The target is the bacterial UPF0102 protein Dace_0903.

Target sequence: MTQQRLTLGRWGEQQAADYLRRRLYRIVTCNYRCHYGEIDLIVRRGKTLAFVEVKTRKSRCYGTPQEAVTPRKQQQIIATAQHYLTTQQPSTQTVRFDVIAINVDGDKTQINHIVDAFELH

Starting antibody Fv, numbered sequentially along each chain: VH: EVQLVQSGAEVKKPGESLKISCRGSGYTDTPVLLGWVRQMPGKGLEWMGIIFLFDSAARYSPSFQGQVTISADKSINTAYLQWSSLKASDTAMYYCARVVPNIKLLTLRLDYWGQGTLVTVSS VL: DIQMTQSPSSLSASVGDRVTITCRASQSIGKGVNWYQQKPGKTPKLLIYAANKLQSGVPSRFSGSGSGTDFTLTISSLQPEDFATYYCQQGRVGSPGSFGQGTKVEIK

This is the structural model for those sequences.
């Protein structure tokens, strides 16, 4: 049934993908990688293409997951998205960078979708 | 300051091969994208293609796909435009330019241009 | 591919004139238009990007407008150094591209 060997990260990406599908996003690509970095999920809804970073953790102390993406990681995600857009030529009107934070506390899973999570210059 | 220096003018015969270069300096920490633009004598500008200097990922305009090769050597910050067999119709000025994306606005621009390389192919 | 059609192909104007050049894209490109100036025998120079943003060092008499399919370059008061050929370019990320055929601005 459930694969015992799934990492928490891979399981979290599955949860994020299912969460987004239920909200009418189409999954375009998982785990896009180039020299500059990687993007966990690339999804589309309507004319918007979203580049999604998934953060999963087991919390026991605070109940508040760390949702921030470091400036360095943001730069890597941006460069990777630029590579995707230039090489794959998707039809889109807008792009967005999101974070999905998943906190697992025993049996309970909390998903927080942070739309438009970091600024671009 | 970004500078793009192209290799010198070439006079060639039909059937010969050719590789011209565009060497950049003054780059910052951003991904470096270079583009090639052709201008035939008395004509307008024509987009040829783009390359990511660091991983040599290239993309061609449809009318140039299979007609030229765009390549790069990141160790010397250089992009190349290459023909295996030149034709008289390849006589043109060839420019390289730095391609600058703004991903949030979904725009690209060519903000710094090389001086051009004149290629003359005649018998 | 997205086609860019410039109009007019040439025009004659005097110093001090207001000059307008138009560019039409075959499909919507949002604000993904760039404008370049090329003087005879010289390398092209970027003037306007993202339809209406002025490149650093370019005089404020140059302006751009439009979105979608219809774009305009305006020179509010033509100067002697502005006699050149002007090109629009489809500058949308992911499909960098085609240039218009150019508009030659000549002395009347």
């Amino acid at each position: 049934m459930t694969q015992q060997r799934l990492t928490l990260g891979r399981w979290g990406e599955q949860q994020a993908a299912d969460y987004l599908r239920r909200r009418l996003y189409r999954i375009v690509t998982c785990n896009y990688r180039c020299h500059y970095g990687e993007i966990d999920l690339i999804v589309r809804r309507g004319k918007t293409l979203a580049f999604v970073e998934v953060k999963t953790r087991k919390s026991r102390c605070y109940g508040t997951p760390q949702e921030a993406v470091t400036p360095r990681k943001q730069q890597q995600i941006i460069a990777t998205a630029q590579h995707y857009l230039t090489t794959q030529q998707p039809s889109t009107q807008t792009v967005r960078f999101d974070v999905i934070a998943i906190n697992v506390d025993g049996d309970k899973t909390q998903i927080n979708h942070i739309v438009d999570a970091f600024e671009l210059h | 300051e970004v500078q793009l220096v192209q290799s010198g003018a070439e006079v060639k015969k039909p059937g010969e091969s050719l590789k011209i270069s565009c060497r950049g300096s003054g780059y910052t920490d951003t991904p470096v994208l270079l583009g090639w633009v052709r201008q035939m004598p008395g004509k307008g500008l024509e987009w040829m293609g783009i390359i990511f200097l660091f991983d040599s990922a290239a993309r061609y305009s449809p009318s140039f796909q299979g007609q030229v090769t765009i390549s790069a050597d990141k160790s010397i910050n250089t992009a190349y435009l290459q023909w295996s067999s030149l034709k008289a119709s390849d006589t043109a000025m060839y420019y390289c330019a730095r391609v600058v994306p703004n991903i949030k606005l979904l725009t690209l621009r060519l903000d710094y241009w090389g001086q051009g390389t004149l290629v003359t192919v005649s018998s | 591919d997205i086609q860019m059609t410039q109009s007019p192909s040439s025009l004659s104007a005097s110093v001090g004139d207001r000059v307008t050049i138009t560019c039409r894209a075959s499909q919507s490109i949002g604000k993904g238009v760039n404008w370049y100036q090329q003087k005879p025998g010289k390398t092209p120079k970027l003037l306007i990007y993202a339809a209406n943003k002025l490149q650093s060092g370019v005089p404020s008499r140059f302006s751009g407008s439009g979105s979608g399919t219809d774009f305009t370059l305006t020179i509010s008061s033509l100067q002697p150094e502005d006699f050149a050929t002007y090109y629009c370019q489809q500058g949308r990320v992911g499909s960098p591209g085609s240039f218009g055929q150019g508009t030659k601005v000549e002395i009347k």

All structures and effects on binding described here come from computation, not from experiment.

## Light Ser95 to alanine

With alanine in place of light Ser95, predicted binding is about the same as for the starting design. The serine, in CDR-L3, only grazes target Gln89, and alanine is similarly peripheral, brushing target Thr86 and Gln89. The hydroxyl therefore seems to contribute little. The starting antibody remains the working design.

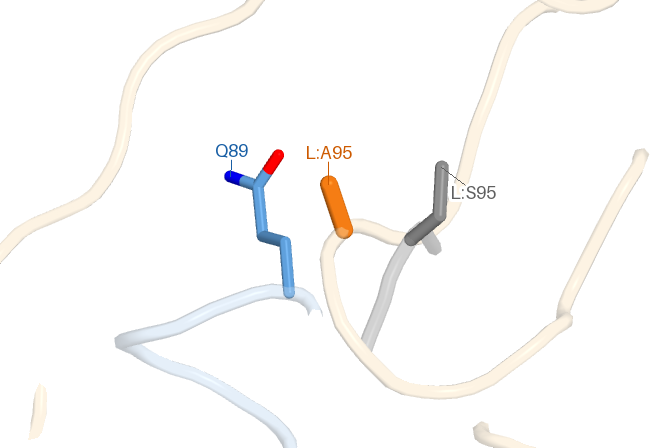
Alanine (orange) in place of light Ser95 (gray), with target Gln89 in blue. Only one of the repeated predictions is pictured each time, with dashes for its possible hydrogen bonds; the discussion ignores those that don't recur across predictions.

## Heavy Phe54 to alanine

Alanine in place of heavy Phe54 makes for a better predicted binder. This CDR-H2 residue rests against target His35 and Tyr36 both before and after the change, while heavy Arg59 loses a hydrogen bond to the backbone of target Thr87. A methyl group may fit beside the two target rings more easily than a phenyl ring does, although no new contact accounts for the gain. This mutant becomes the working design.

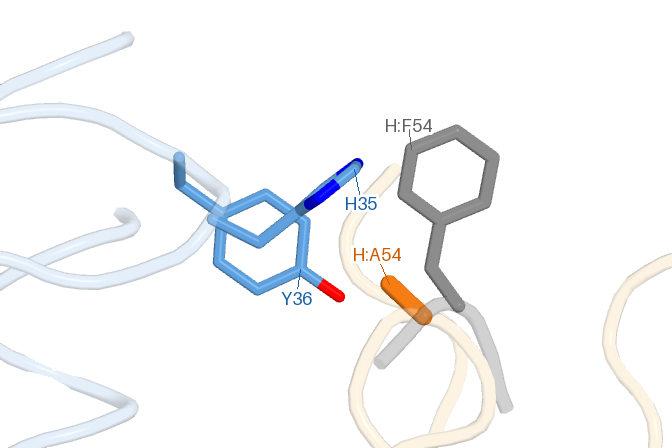
Alanine in place of heavy Phe54, with target His35 and Tyr36.

## Light Gly94 to serine

The verdict on serine in place of light Gly94 is unchanged predicted binding. In the working design, this CDR-L3 glycine makes only glancing contact with target Leu85 and Gln89. Serine sits more fully against Gln89, so there appears to be room for a small side chain, but little reward for it. Glycine is kept.

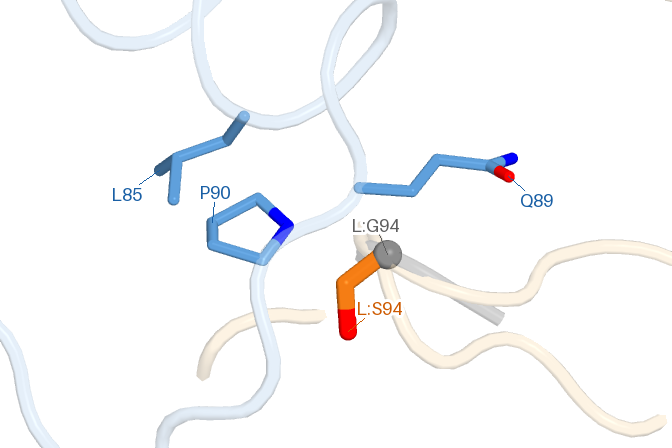
Serine in place of light Gly94, with target Leu85, Gln89 and Pro90.

## Heavy Ile103 to glutamine

For glutamine in place of heavy Ile103, computed affinity shows no real departure from the working design. Isoleucine, in CDR-H3, nestles among target Ala81, Gln82, Leu85 and Phe97, whereas glutamine leaves this largely nonpolar patch and just reaches target Leu120. Heavy Pro101 now lies against Leu120, and heavy Lys104 trades its own contact there for a salt bridge with target Glu119. These new interactions may offset the lost packing. The change is not adopted.

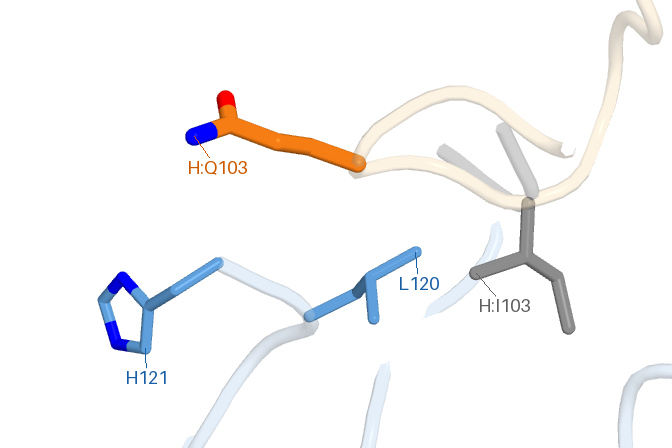
Glutamine in place of heavy Ile103, with the old binder overlaid on the new pose and target Leu120 and His121 drawn.

## Heavy Asp55 to tyrosine

Tyrosine in place of heavy Asp55 is predicted to be strongly unfavorable for binding. The aspartate, in CDR-H2, forms a hydrogen bond with His83 on the target helix, a role well suited to a short carboxylate. The mutant cannot be placed reliably on the target, so its contacts are uncertain. Loss of that bond is a plausible cause, and aspartate stays.

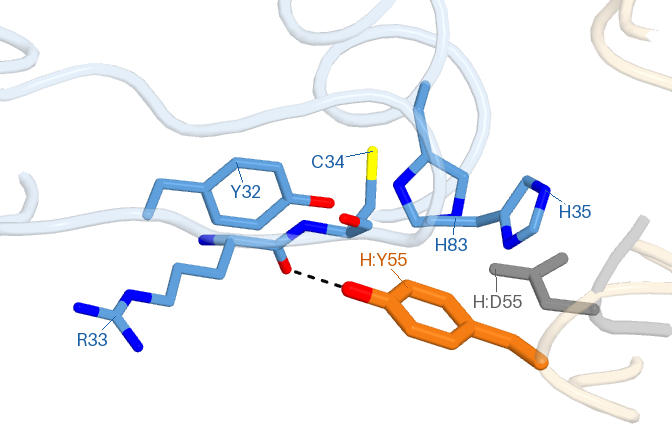
Tyrosine in place of heavy Asp55, with target Tyr32, Arg33, Cys34, His35 and His83.

## Heavy Val32 to isoleucine

With isoleucine in place of heavy Val32, modelled binding is about the same as for the working design. Either residue at this CDR-H1 position only skims target Tyr36, and the extra carbon finds no further target surface to cover. Valine is retained.

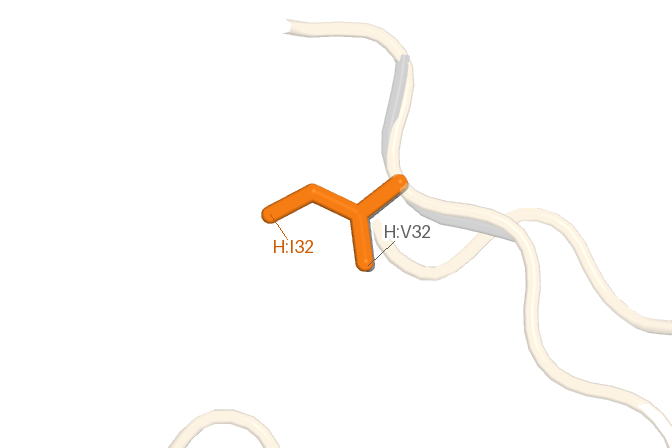
Isoleucine in place of heavy Val32, with no target residue near enough to be drawn.

## Heavy Leu106 to serine

Serine in place of heavy Leu106 makes for an essentially unchanged binder in the prediction. This CDR-H3 leucine lies along target strand residues Thr94 and Val95, while serine makes only faint contact with target Gln93 and Val95. Elsewhere, heavy Phe52 gains contact with target Gln82, and heavy Ile103 loses target Ala81. The leucine's packing may be worth little, or the adjustment may compensate for it. The working design keeps leucine.

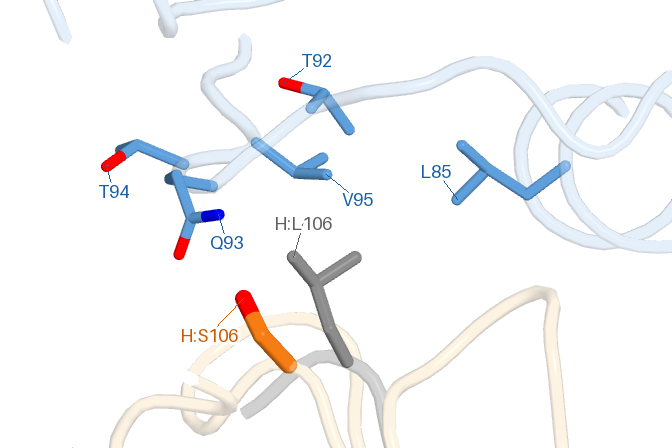
Serine in place of heavy Leu106, with target Leu85 and Thr92 through Val95.

## Heavy Asp55 to valine

The verdict on valine in place of heavy Asp55 is greatly reduced predicted binding. Valine's side chain cannot reproduce the hydrogen bond to target His83, and again no dependable bound arrangement emerges. Since a compact residue and a large aromatic one both fare badly, the missing carboxylate is a likelier explanation than bulk alone. The change is discarded.

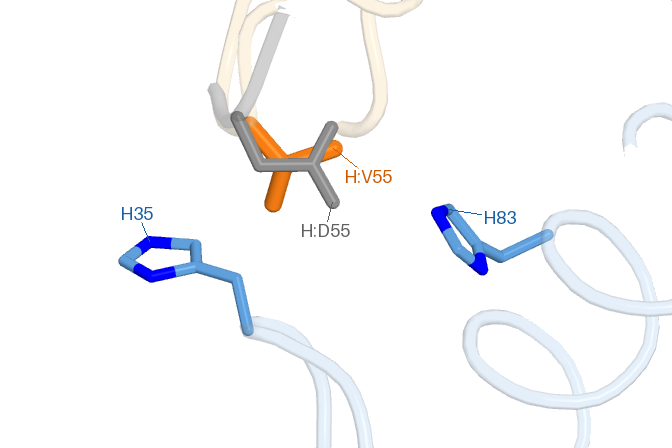
Valine in place of heavy Asp55, with target His35 and His83.

## Light Gly30 to tyrosine

For tyrosine in place of light Gly30, computed affinity shows a large improvement over the working design. The glycine, in CDR-L1, has no lasting contact with the target, whereas tyrosine extends to lie against target Gln93. Its broad ring presumably covers part of this loop residue and so widens the interface. The change is carried forward alongside heavy Ala54.

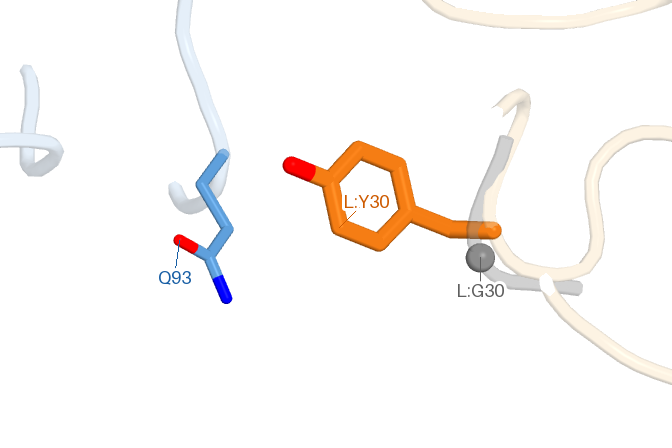
Tyrosine in place of light Gly30, with target Gln93.

## Heavy Leu33 to threonine

Threonine in place of heavy Leu33 is predicted to be highly unfavorable for binding. Direct contact from this CDR-H1 position is marginal, with target Gln82 before the change and target Tyr36 after it. However, heavy Ile103 loses target Ala81, and light Arg92 loses its hydrogen bond to the backbone of target Gln93. Leucine may support the neighboring binding loops in a way that the shorter, more polar threonine cannot. It stays in the working design.

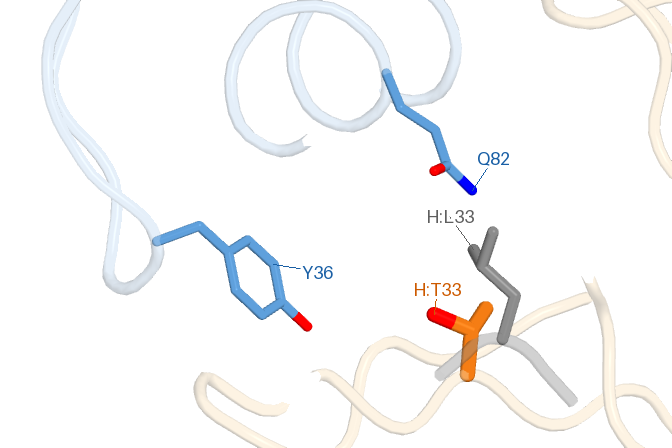
Threonine in place of heavy Leu33, with target Tyr36 and Gln82.

## Light Tyr30 to asparagine

With asparagine in place of light Tyr30, predicted binding is weaker than for the working design. Asparagine only brushes target Gln93, where the ring makes close contact. The hydrogen bond from light Arg92 to the Gln93 backbone also disappears, as does the contact of heavy Ile103 with target Ile78. Together with the glycine result, this suggests that the position benefits from a large side chain. Tyrosine is kept.

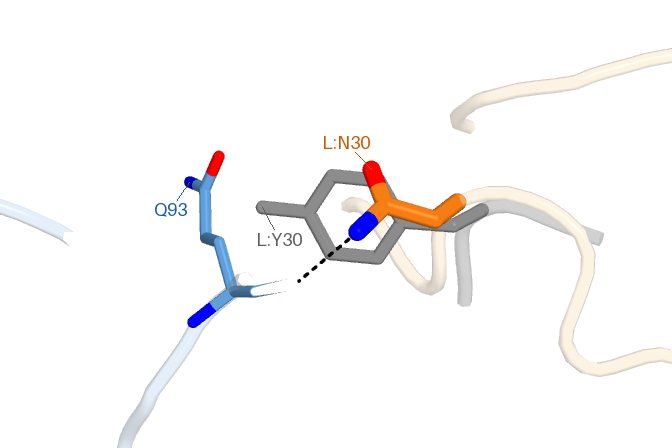
Asparagine in place of light Tyr30, with target Gln93.

## Heavy Pro31 to valine

Valine in place of heavy Pro31 makes for a better predicted binder. Proline, in CDR-H1, contacts target Tyr36, Ala79 and Gln82. Valine keeps the first two, and the adjacent heavy Thr30 now also settles against Tyr36. Removing the proline ring may let the loop fit around this target tyrosine while preserving a small nonpolar surface. This mutant becomes the working design.

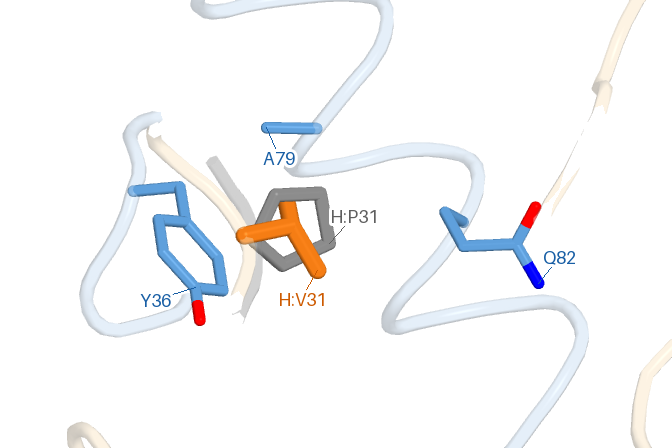
Valine in place of heavy Pro31, with target Tyr36, Ala79 and Gln82.

## Heavy Leu108 to serine

The verdict on serine in place of heavy Leu108 is unchanged modelled binding. This CDR-H3 leucine only grazes target Gln82, and serine has no consistent target contact. Heavy Leu106 gains contact with target Leu85, and light Val93 with target Pro90, without net benefit. The position seems peripheral, and the change is not adopted.

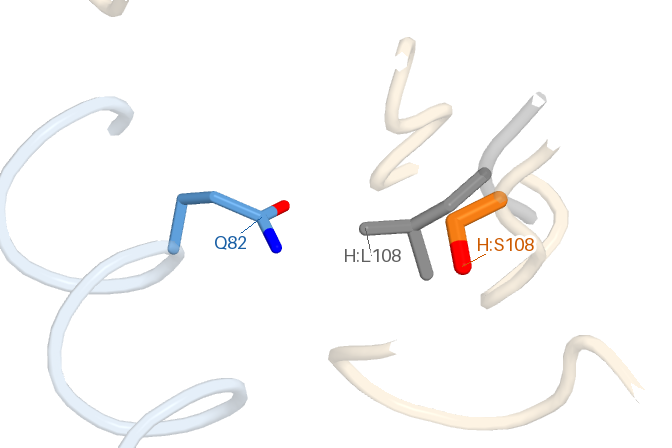
Serine in place of heavy Leu108, with target Gln82.

## Light Gly94 to tyrosine

For tyrosine in place of light Gly94, computed affinity declines from that of the working design. At this stage, the glycine backbone forms a hydrogen bond with target Thr86. Tyrosine lies against target Gln89 and Pro90 but lacks that bond. Because serine is tolerated in an earlier working design, the penalty may come from the bulky ring displacing the loop rather than from a strict need for glycine. Glycine is retained.

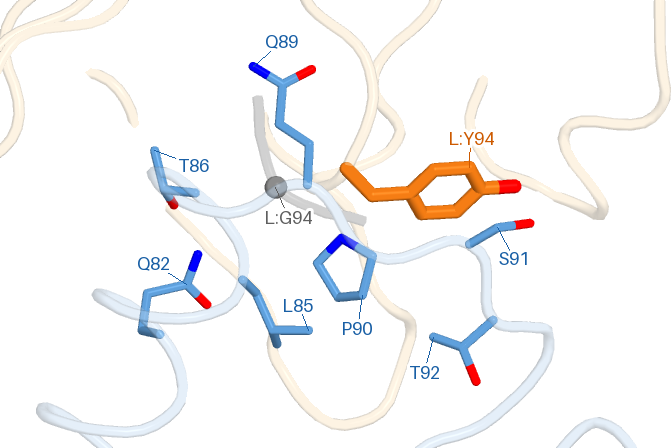
Tyrosine in place of light Gly94, with target residues including Leu85, Thr86, Gln89 and Pro90.

## The resulting design

The best design combines alanine in place of heavy Phe54, tyrosine in place of light Gly30 and valine in place of heavy Pro31. It is predicted to bind far better than the starting antibody, and its interface is modelled with confidence.

Final sequence: VH: EVQLVQSGAEVKKPGESLKISCRGSGYTDTVVLLGWVRQMPGKGLEWMGIIFLADSAARYSPSFQGQVTISADKSINTAYLQWSSLKASDTAMYYCARVVPNIKLLTLRLDYWGQGTLVTVSS VL: DIQMTQSPSSLSASVGDRVTITCRASQSIYKGVNWYQQKPGKTPKLLIYAANKLQSGVPSRFSGSGSGTDFTLTISSLQPEDFATYYCQQGRVGSPGSFGQGTKVEIK

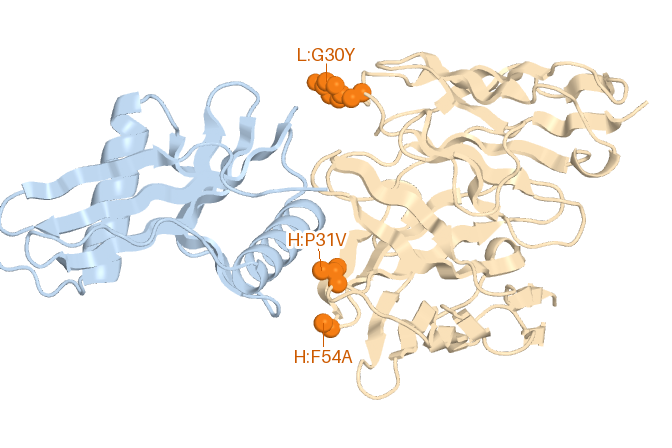
The whole final complex, with the target in pale blue, the binder in pale orange and the side chains that differ from the start as orange spheres.

The predictions favor a binder that covers the target helix from Ile78 to Thr86 and reaches the loops bearing Tyr36 and Gln93. Heavy Ile50, Phe52, Pro101 and Ile103 supply nonpolar contact along the helix, although glutamine is tolerated at heavy 103 with rearranged contacts. Heavy 55 favors aspartate as a hydrogen-bonding partner for target His83, and heavy 33 favors leucine, probably as structural support. Around target Tyr36, compact nonpolar residues do best among those tried: valine at heavy 31 and alanine at heavy 54. Target Gln93 is best served by an aromatic ring at light 30, with light Arg92 bonding to its backbone.

The predictions argue against tyrosine or valine at heavy 55, threonine at heavy 33, small residues at light 30 and a bulky ring at light 94. The changes tried at heavy 32, 106 and 108 and at light 95 make little difference to expected binding.